The target was the nucleoid-associated protein Ark11_0592 from Ichthyocystis.

Target sequence: MKGQLAVLMEQAQQMQENLKNMQDELGSVEVSGEAGEGLVKVVMTCRYTMKSIRIKKRALVDVDVLESLILSAYHDAFKKIEKAVQEKMGALTAGVQLPTDVFKMSL

Starting nanobody, numbered sequentially along the chain: QVQLQESGGGLVQAGGSLRLSCKASGISATFDLLTWYRQAPGKERELVALITKKGKVKTVDSVKGRFTISRDNVQNTVYLEMNNLKPEDTAVYYCNAYDHERFEYYWGQGTQVTVSS

Predicted structure:
Amino acid sequence: MKGQLAVLMEQAQQMQENLKNMQDELGSVEVSGEAGEGLVKVVMTCRYTMKSIRIKKRALVDVDVLESLILSAYHDAFKKIEKAVQEKMGALTAGVQLPTDVFKMSL
Amino acid sequence: QVQLQESGGGLVQAGGSLRLSCKASGISATFDLLTWYRQAPGKERELVALITKKGKVKTVDSVKGRFTISRDNVQNTVYLEMNNLKPEDTAVYYCNAYDHERFEYYWGQGTQVTVSS
């Protein structure tokens, strides 16, 4: 009983460290989202920080067009971030077995 | 589930006209951005025209004056009127819809346009 609890606590501590390391790593991972085949391109980190936006002169025809392209490019980057985060979370949990109750408390 | 279906493609002689349609089904939404793209064999996909929710348009220079984009929000349909077609307009034409409310993009399957000289 006590030996099994110690193993569970060690696994929980390893999971917390892995999550912290993953979050730090994600802050360095960049994705690019675009709209209009590159009329607007945004670069974001996988912590959802926008690092840059590039707008081609051909996109500067109307404010509504430009605003729609920016939102669309952001959406594209956002979806790529979600995929990257999902893949990292899958990799993180693949090597660690946690009982359901401990996993729920860690979240 | 939202589906986009292009139609109106086909074979036409140079100087001819076609009207492409793209109808959205499975949702009643006013899309924030509707876009036509095309891809010729062995080439990268390129923008043709787009139209916003407010009806503002952008058409690329290579088709400006020949192609006109429009939308019907009641029917959830975007159109591309193509006039004075040239062999270089030969491509598969795709529609794309951005729905900000659902935070989703949707793509059609494409419709072939072939312009013979």

All structures and binding outcomes described here were computed rather than measured.

The first candidate carried isoleucine in place of Val57, a CDR2 residue that only grazed the target's Val61 and Val65. The mutation was expected to leave the complex about as stable as before, so the starting nanobody remained the reference for comparison. Isoleucine brushed only Val65, and binder Tyr98 gained a hydrogen bond to the backbone of target Leu71. The added methyl group probably lay too far out to matter.

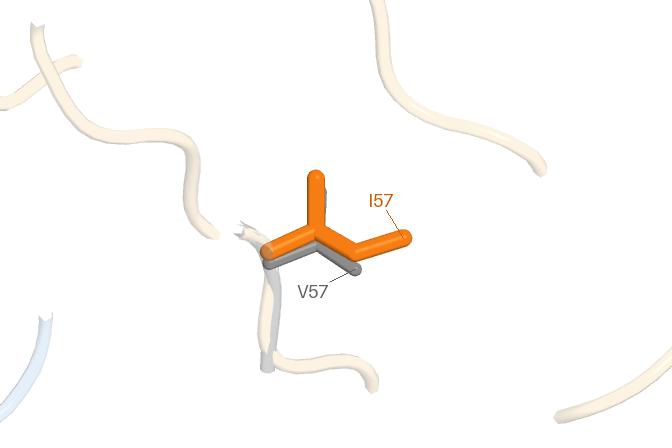
Isoleucine (orange) in place of Val57 (gray), with no target residue (blue in other close-ups) near enough to draw. In every panel, a dashed line is a polar contact in that particular model; some don't hold up in repeat predictions, and the text doesn't count them.

The second candidate combined glutamate in place of Thr52, arginine in place of Lys54 and glutamine in place of Lys58. Thr52 had touched target Asp64 and Val65, and Lys54 had touched Asp64. Lys58 had lain against target Leu39, Arg58 and Val61, hydrogen-bonding to the arginine's backbone. With these mutations, predicted binding was weaker than for the reference. No reliable pose emerged, so contacts could not explain the loss.

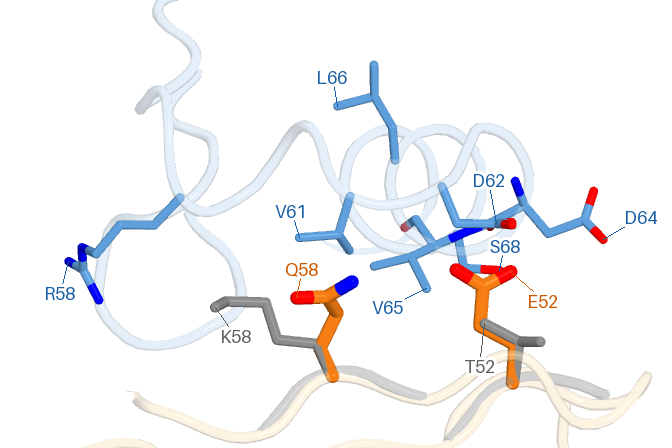
Gln58 and Glu52, laid onto the reference pose near target Arg58, Val61, Asp64 and Val65.

Next came leucine in place of Thr52, proline in place of Phe103 and tyrosine in place of Glu104. Thr52 had adjoined target Asp64 and Val65. In CDR3, Phe103 had rested on target Tyr74, His75 and Phe78, Glu104 had formed a salt bridge with target Lys79, and both had backbone hydrogen bonds to His75. The combination weakened predicted binding. The binder could not be placed with confidence, and no single mutation could be blamed.

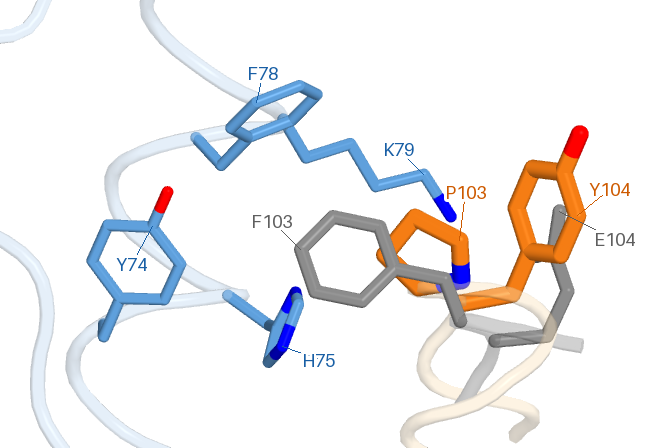
Pro103 and Tyr104 with target Tyr74, His75, Phe78 and Lys79.

The fourth candidate had threonine in place of Asp32, a CDR1 residue in faint contact with target Ser68. Following this mutation, the binder was predicted to bind about as tightly as the reference, which was retained. The pose differed, and threonine made no lasting target contact, suggesting that the aspartate had contributed little.

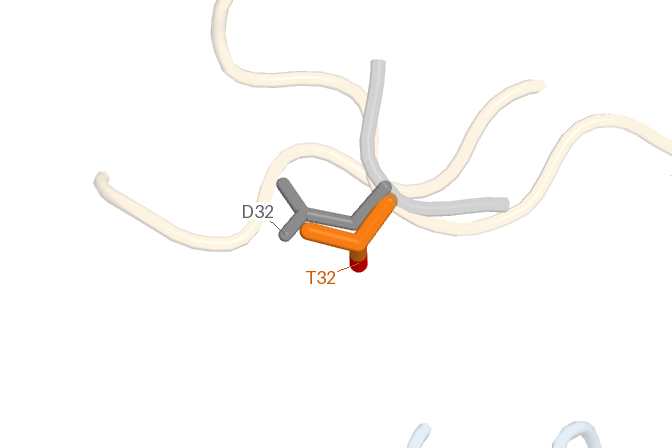
Threonine in place of Asp32, with the old binder laid onto the new pose and no target residue within drawing range.

The fifth candidate put leucine in place of Lys58, the CDR2 residue that met target Leu39, Arg58 and Val61 and bonded to the arginine's backbone. This mutation was expected to strengthen the complex greatly, and the candidate became the reference. Leucine gave up the arginine contact and nestled against target Leu39, Val61 and Val65. A nonpolar side chain probably suited this hydrophobic patch better than lysine, whose charge is costly to bury and had sat near a positive residue.

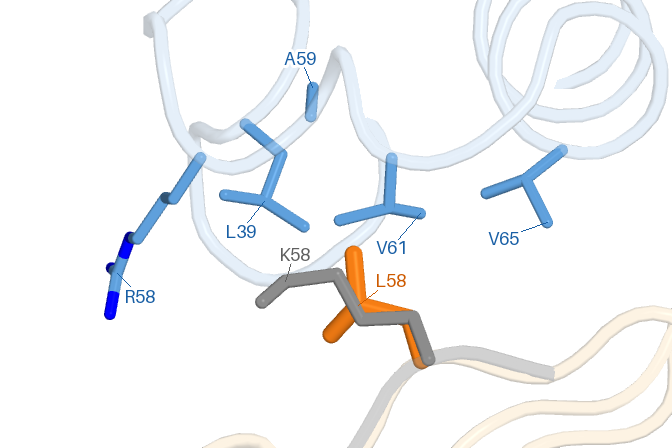
Leucine in place of Lys58, among target Leu39, Arg58, Val61 and Val65.

With Leu58 carried forward, the next mutation was glutamate in place of Leu33, which leaned on target Ser68 from CDR1. With glutamate there, modelled binding was far weaker than for the reference. Glu33 hydrogen-bonded to Ser68, but the pose shifted. Target Glu37 lost its salt bridge with binder Arg45 and its contact with binder Tyr37, and now lay near the like charge of binder Glu46. New hydrogen bonds, including one from Tyr37 to target Ser72, apparently could not repay these losses.

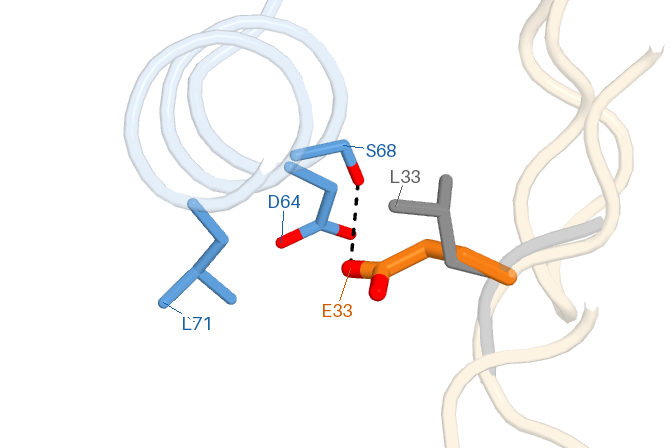
Glutamate in place of Leu33 near target Asp64, Ser68 and Leu71, with the old binder laid onto the new pose.

The seventh candidate combined glutamine in place of Leu33, phenylalanine in place of Leu50 and lysine in place of Phe103. On the target, Leu33 had touched Ser68, Leu50 had touched Val65, and Phe103 had met Tyr74, His75 and Phe78. Together the mutations sharply weakened predicted binding. No dependable pose was found, so disruption of nonpolar packing was only a possible explanation.

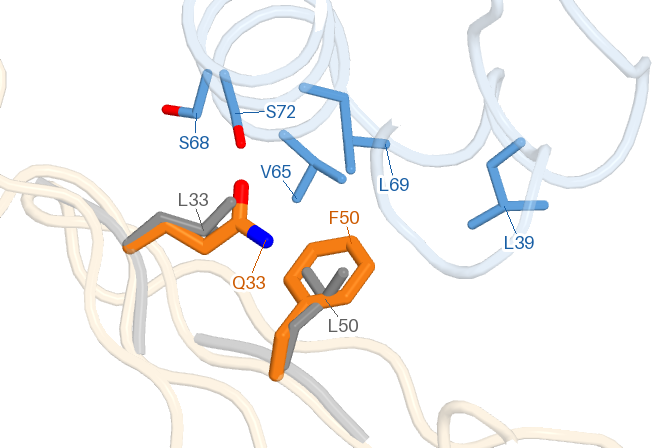
Gln33 and Phe50, laid onto the reference pose near target Val65, Ser68 and Leu69.

The eighth candidate carried leucine in place of Phe103, removing the ring that lay against target Tyr74, His75 and Phe78. After this mutation, the binder was expected to hold the target about as tightly, and the reference stood. Leucine touched His75 and made a backbone hydrogen bond to target Lys79. The aromatic ring thus seemed dispensable.

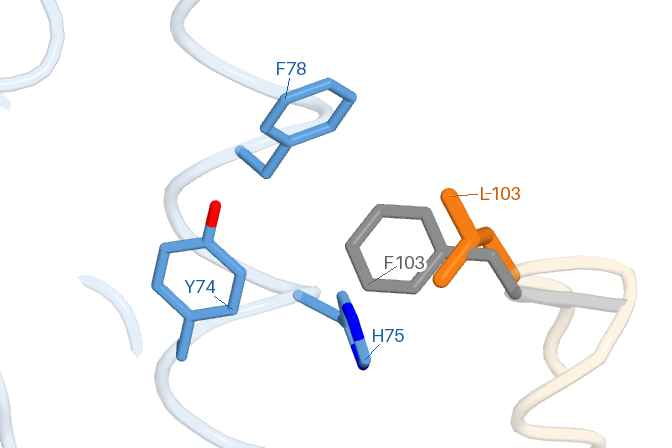
Leucine in place of Phe103, beside target Tyr74, His75 and Phe78.

Isoleucine in place of Val57, at the fringe of target Val61 and Val65, was then tried alongside Leu58. It was expected to leave the complex essentially unchanged and was not kept. Isoleucine made the same marginal contacts as valine.

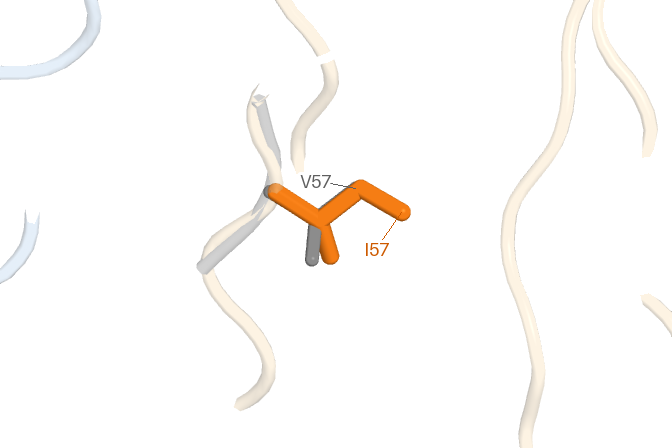
Isoleucine in place of Val57, with no target residue close enough to show.

The tenth candidate had aspartate in place of Phe103, again opposite target Tyr74, His75 and Phe78. With aspartate present, computed binding was weaker than for the reference. Asp103 touched and hydrogen-bonded to His75 but reached neither of the other rings. Since leucine had lost those contacts without penalty, the likelier cost was placing a charge against a largely aromatic surface.

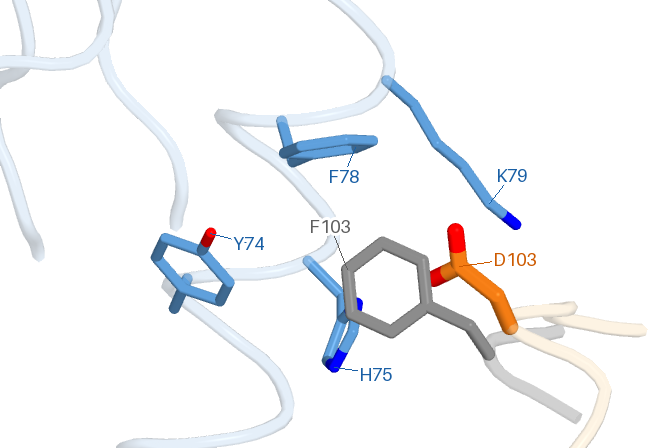
Aspartate in place of Phe103, with target Tyr74, His75, Phe78 and Lys79.

The next candidate joined glycine in place of Leu33, valine in place of Thr52 and proline in place of Lys54. Leu33 had contacted target Ser68, Thr52 had hydrogen-bonded to target Asp64 and touched Val65, and Lys54 had rested on Asp64. These mutations greatly weakened predicted binding. Val52 kept its neighbors without the hydrogen bond, while Gly33 and Pro54 had no stable target contact. The pose shifted, parting target Glu37 from binder Tyr37 and Arg45 and bringing it near binder Glu46. The resemblance to the Glu33 candidate suggested a role for Leu33 in seating the binder, although the mutations' effects could not be separated.

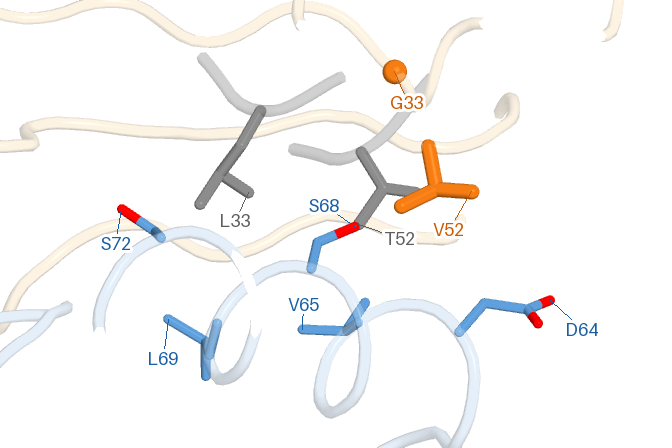
Val52 and Gly33 with target Asp64, Val65, Ser68 and Leu69.

The twelfth candidate put aspartate in place of Tyr98, a CDR3 residue lying across target Leu71, Ser72 and His75. Following this mutation, the binder was predicted to bind more tightly, and it became the reference. Asp98 hydrogen-bonded to Ser72 and His75. Binder His100 gained contact with target Ser68 and a hydrogen bond to Ser72, while binder Tyr105 lost its hold on Ser72. A small hydrogen-bond acceptor probably matched this polar stretch of helix better than a bulky ring.

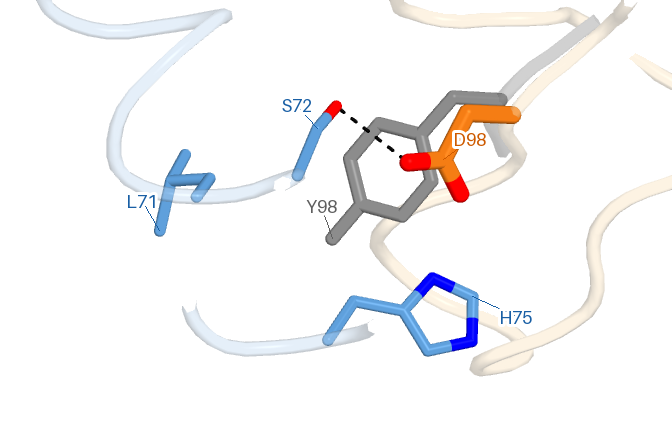
Aspartate in place of Tyr98, facing target Leu71, Ser72 and His75.

On the reference bearing Leu58 and Asp98, the next mutation was isoleucine in place of Val57, which still skimmed target Val61 and Val65. No appreciable change in the complex's strength was predicted, and the reference stayed. Isoleucine remained peripheral, and binder Leu47 lost contact with target Gly36 and Glu37 at no evident cost.

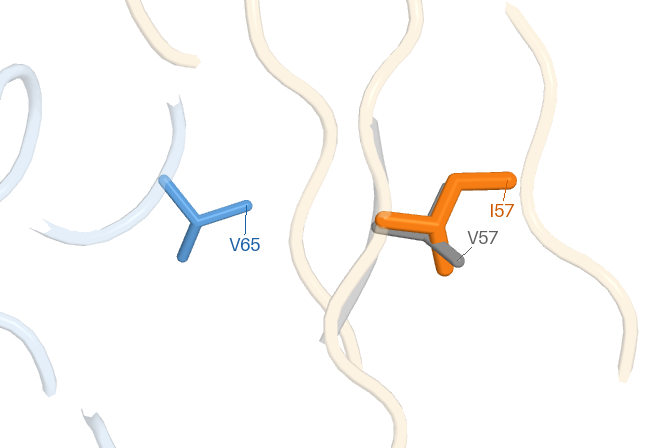
Isoleucine in place of Val57, near target Val65.

The fourteenth candidate carried glutamate in place of Leu58, which covered target Leu39, Val61 and Val65. With this mutation, modelled binding was weaker than for the reference. Glutamate formed a salt bridge with target Arg58 but left the hydrophobic patch, and binder Leu47 lost contact with target Glu37. Leucine had now outperformed side chains of both charges, suggesting that nonpolar burial mattered more here than charge pairing.

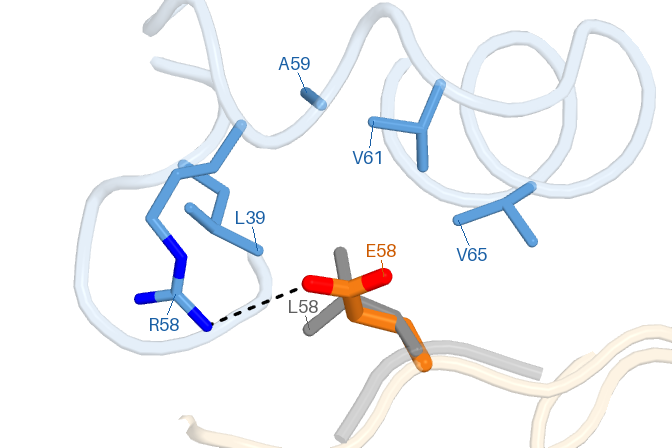
Glutamate in place of Leu58, among target Leu39, Arg58, Val61 and Val65.

Another candidate combined tyrosine in place of Ala29, isoleucine in place of Val57 and leucine in place of Phe103. Ala29, in CDR1, had no persistent target contact, and Val57 had grazed target Val61 and Val65. Phe103 had met target Tyr74, His75 and Phe78, with backbone hydrogen bonds to His75 and Lys79. The combination strengthened predicted binding, and all three mutations entered the reference. Tyr29 made no steady contact, Ile57 stayed marginal, Leu103 kept all its predecessor's partners except Tyr74, and binder Leu47 lost contact with target Glu37. These contacts did not explain the gain. Ile57 and Leu103 had each been neutral alone, and Tyr29 was never isolated, so none could take the credit.

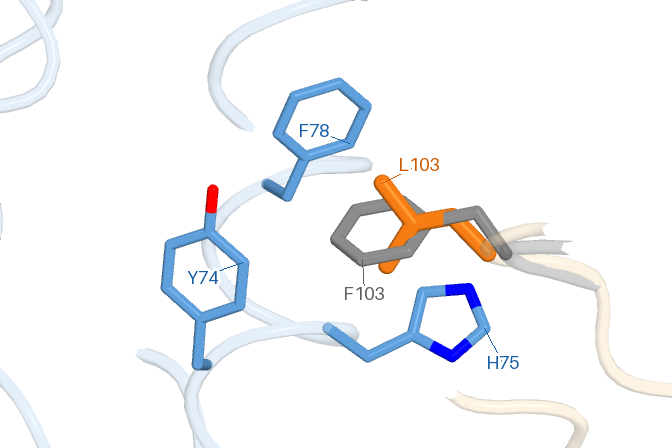
Leucine in place of Phe103, with target Tyr74, His75 and Phe78.

The sixteenth candidate had threonine in place of Ile57, which lightly touched target Val61 and Val65. Following the mutation, the binder was expected to bind about as tightly as the reference, which was kept. Threonine made the same slight contacts, consistent with a tolerant position at the interface's edge.

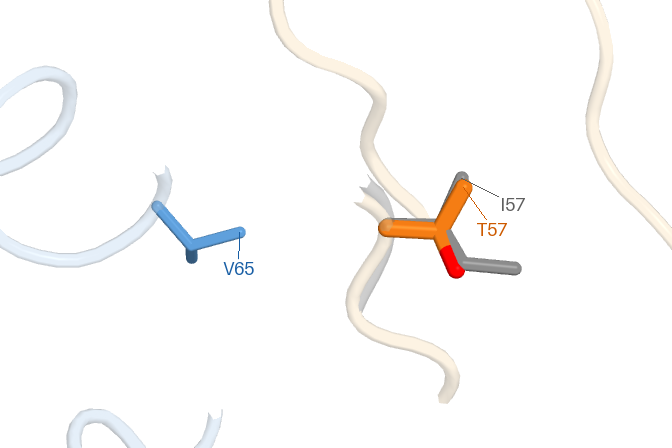
Threonine in place of Ile57, near target Val65.

The best design overall therefore carried Tyr29, Ile57, Leu58, Asp98 and Leu103. It was predicted to bind far better than the starting nanobody, with a confidently modelled interface.

Final sequence: QVQLQESGGGLVQAGGSLRLSCKASGISYTFDLLTWYRQAPGKERELVALITKKGKILTVDSVKGRFTISRDNVQNTVYLEMNNLKPEDTAVYYCNADDHERLEYYWGQGTQVTVSS

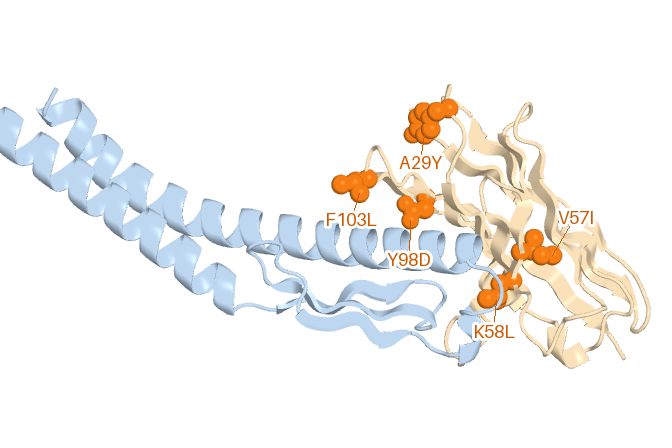
The whole final complex, with the target pale blue, the binder pale orange and the mutated side chains as orange spheres.

For this target, the predictions most clearly favored a nonpolar side chain at binder position 58, against target Leu39, Val61 and Val65, and a small hydrogen-bond acceptor at position 98, facing target Ser72 and His75. At position 103, beside target His75 and Phe78, they preferred phenylalanine or leucine to aspartate. They also favored keeping binder Leu33 on target Ser68, in a pose that paired binder Tyr37 and Arg45 with target Glu37. Binder Leu50, Thr52 and Lys54 lined the target helix around Asp64 and Val65, but were changed only in combinations, all unfavorable, so their individual needs remained uncertain. Position 57 accepted valine, isoleucine or threonine. The changes to avoid were charges at positions 33, 58 and 103, where a new hydrogen bond or salt bridge did not make up for the predicted cost of losing a nonpolar side chain.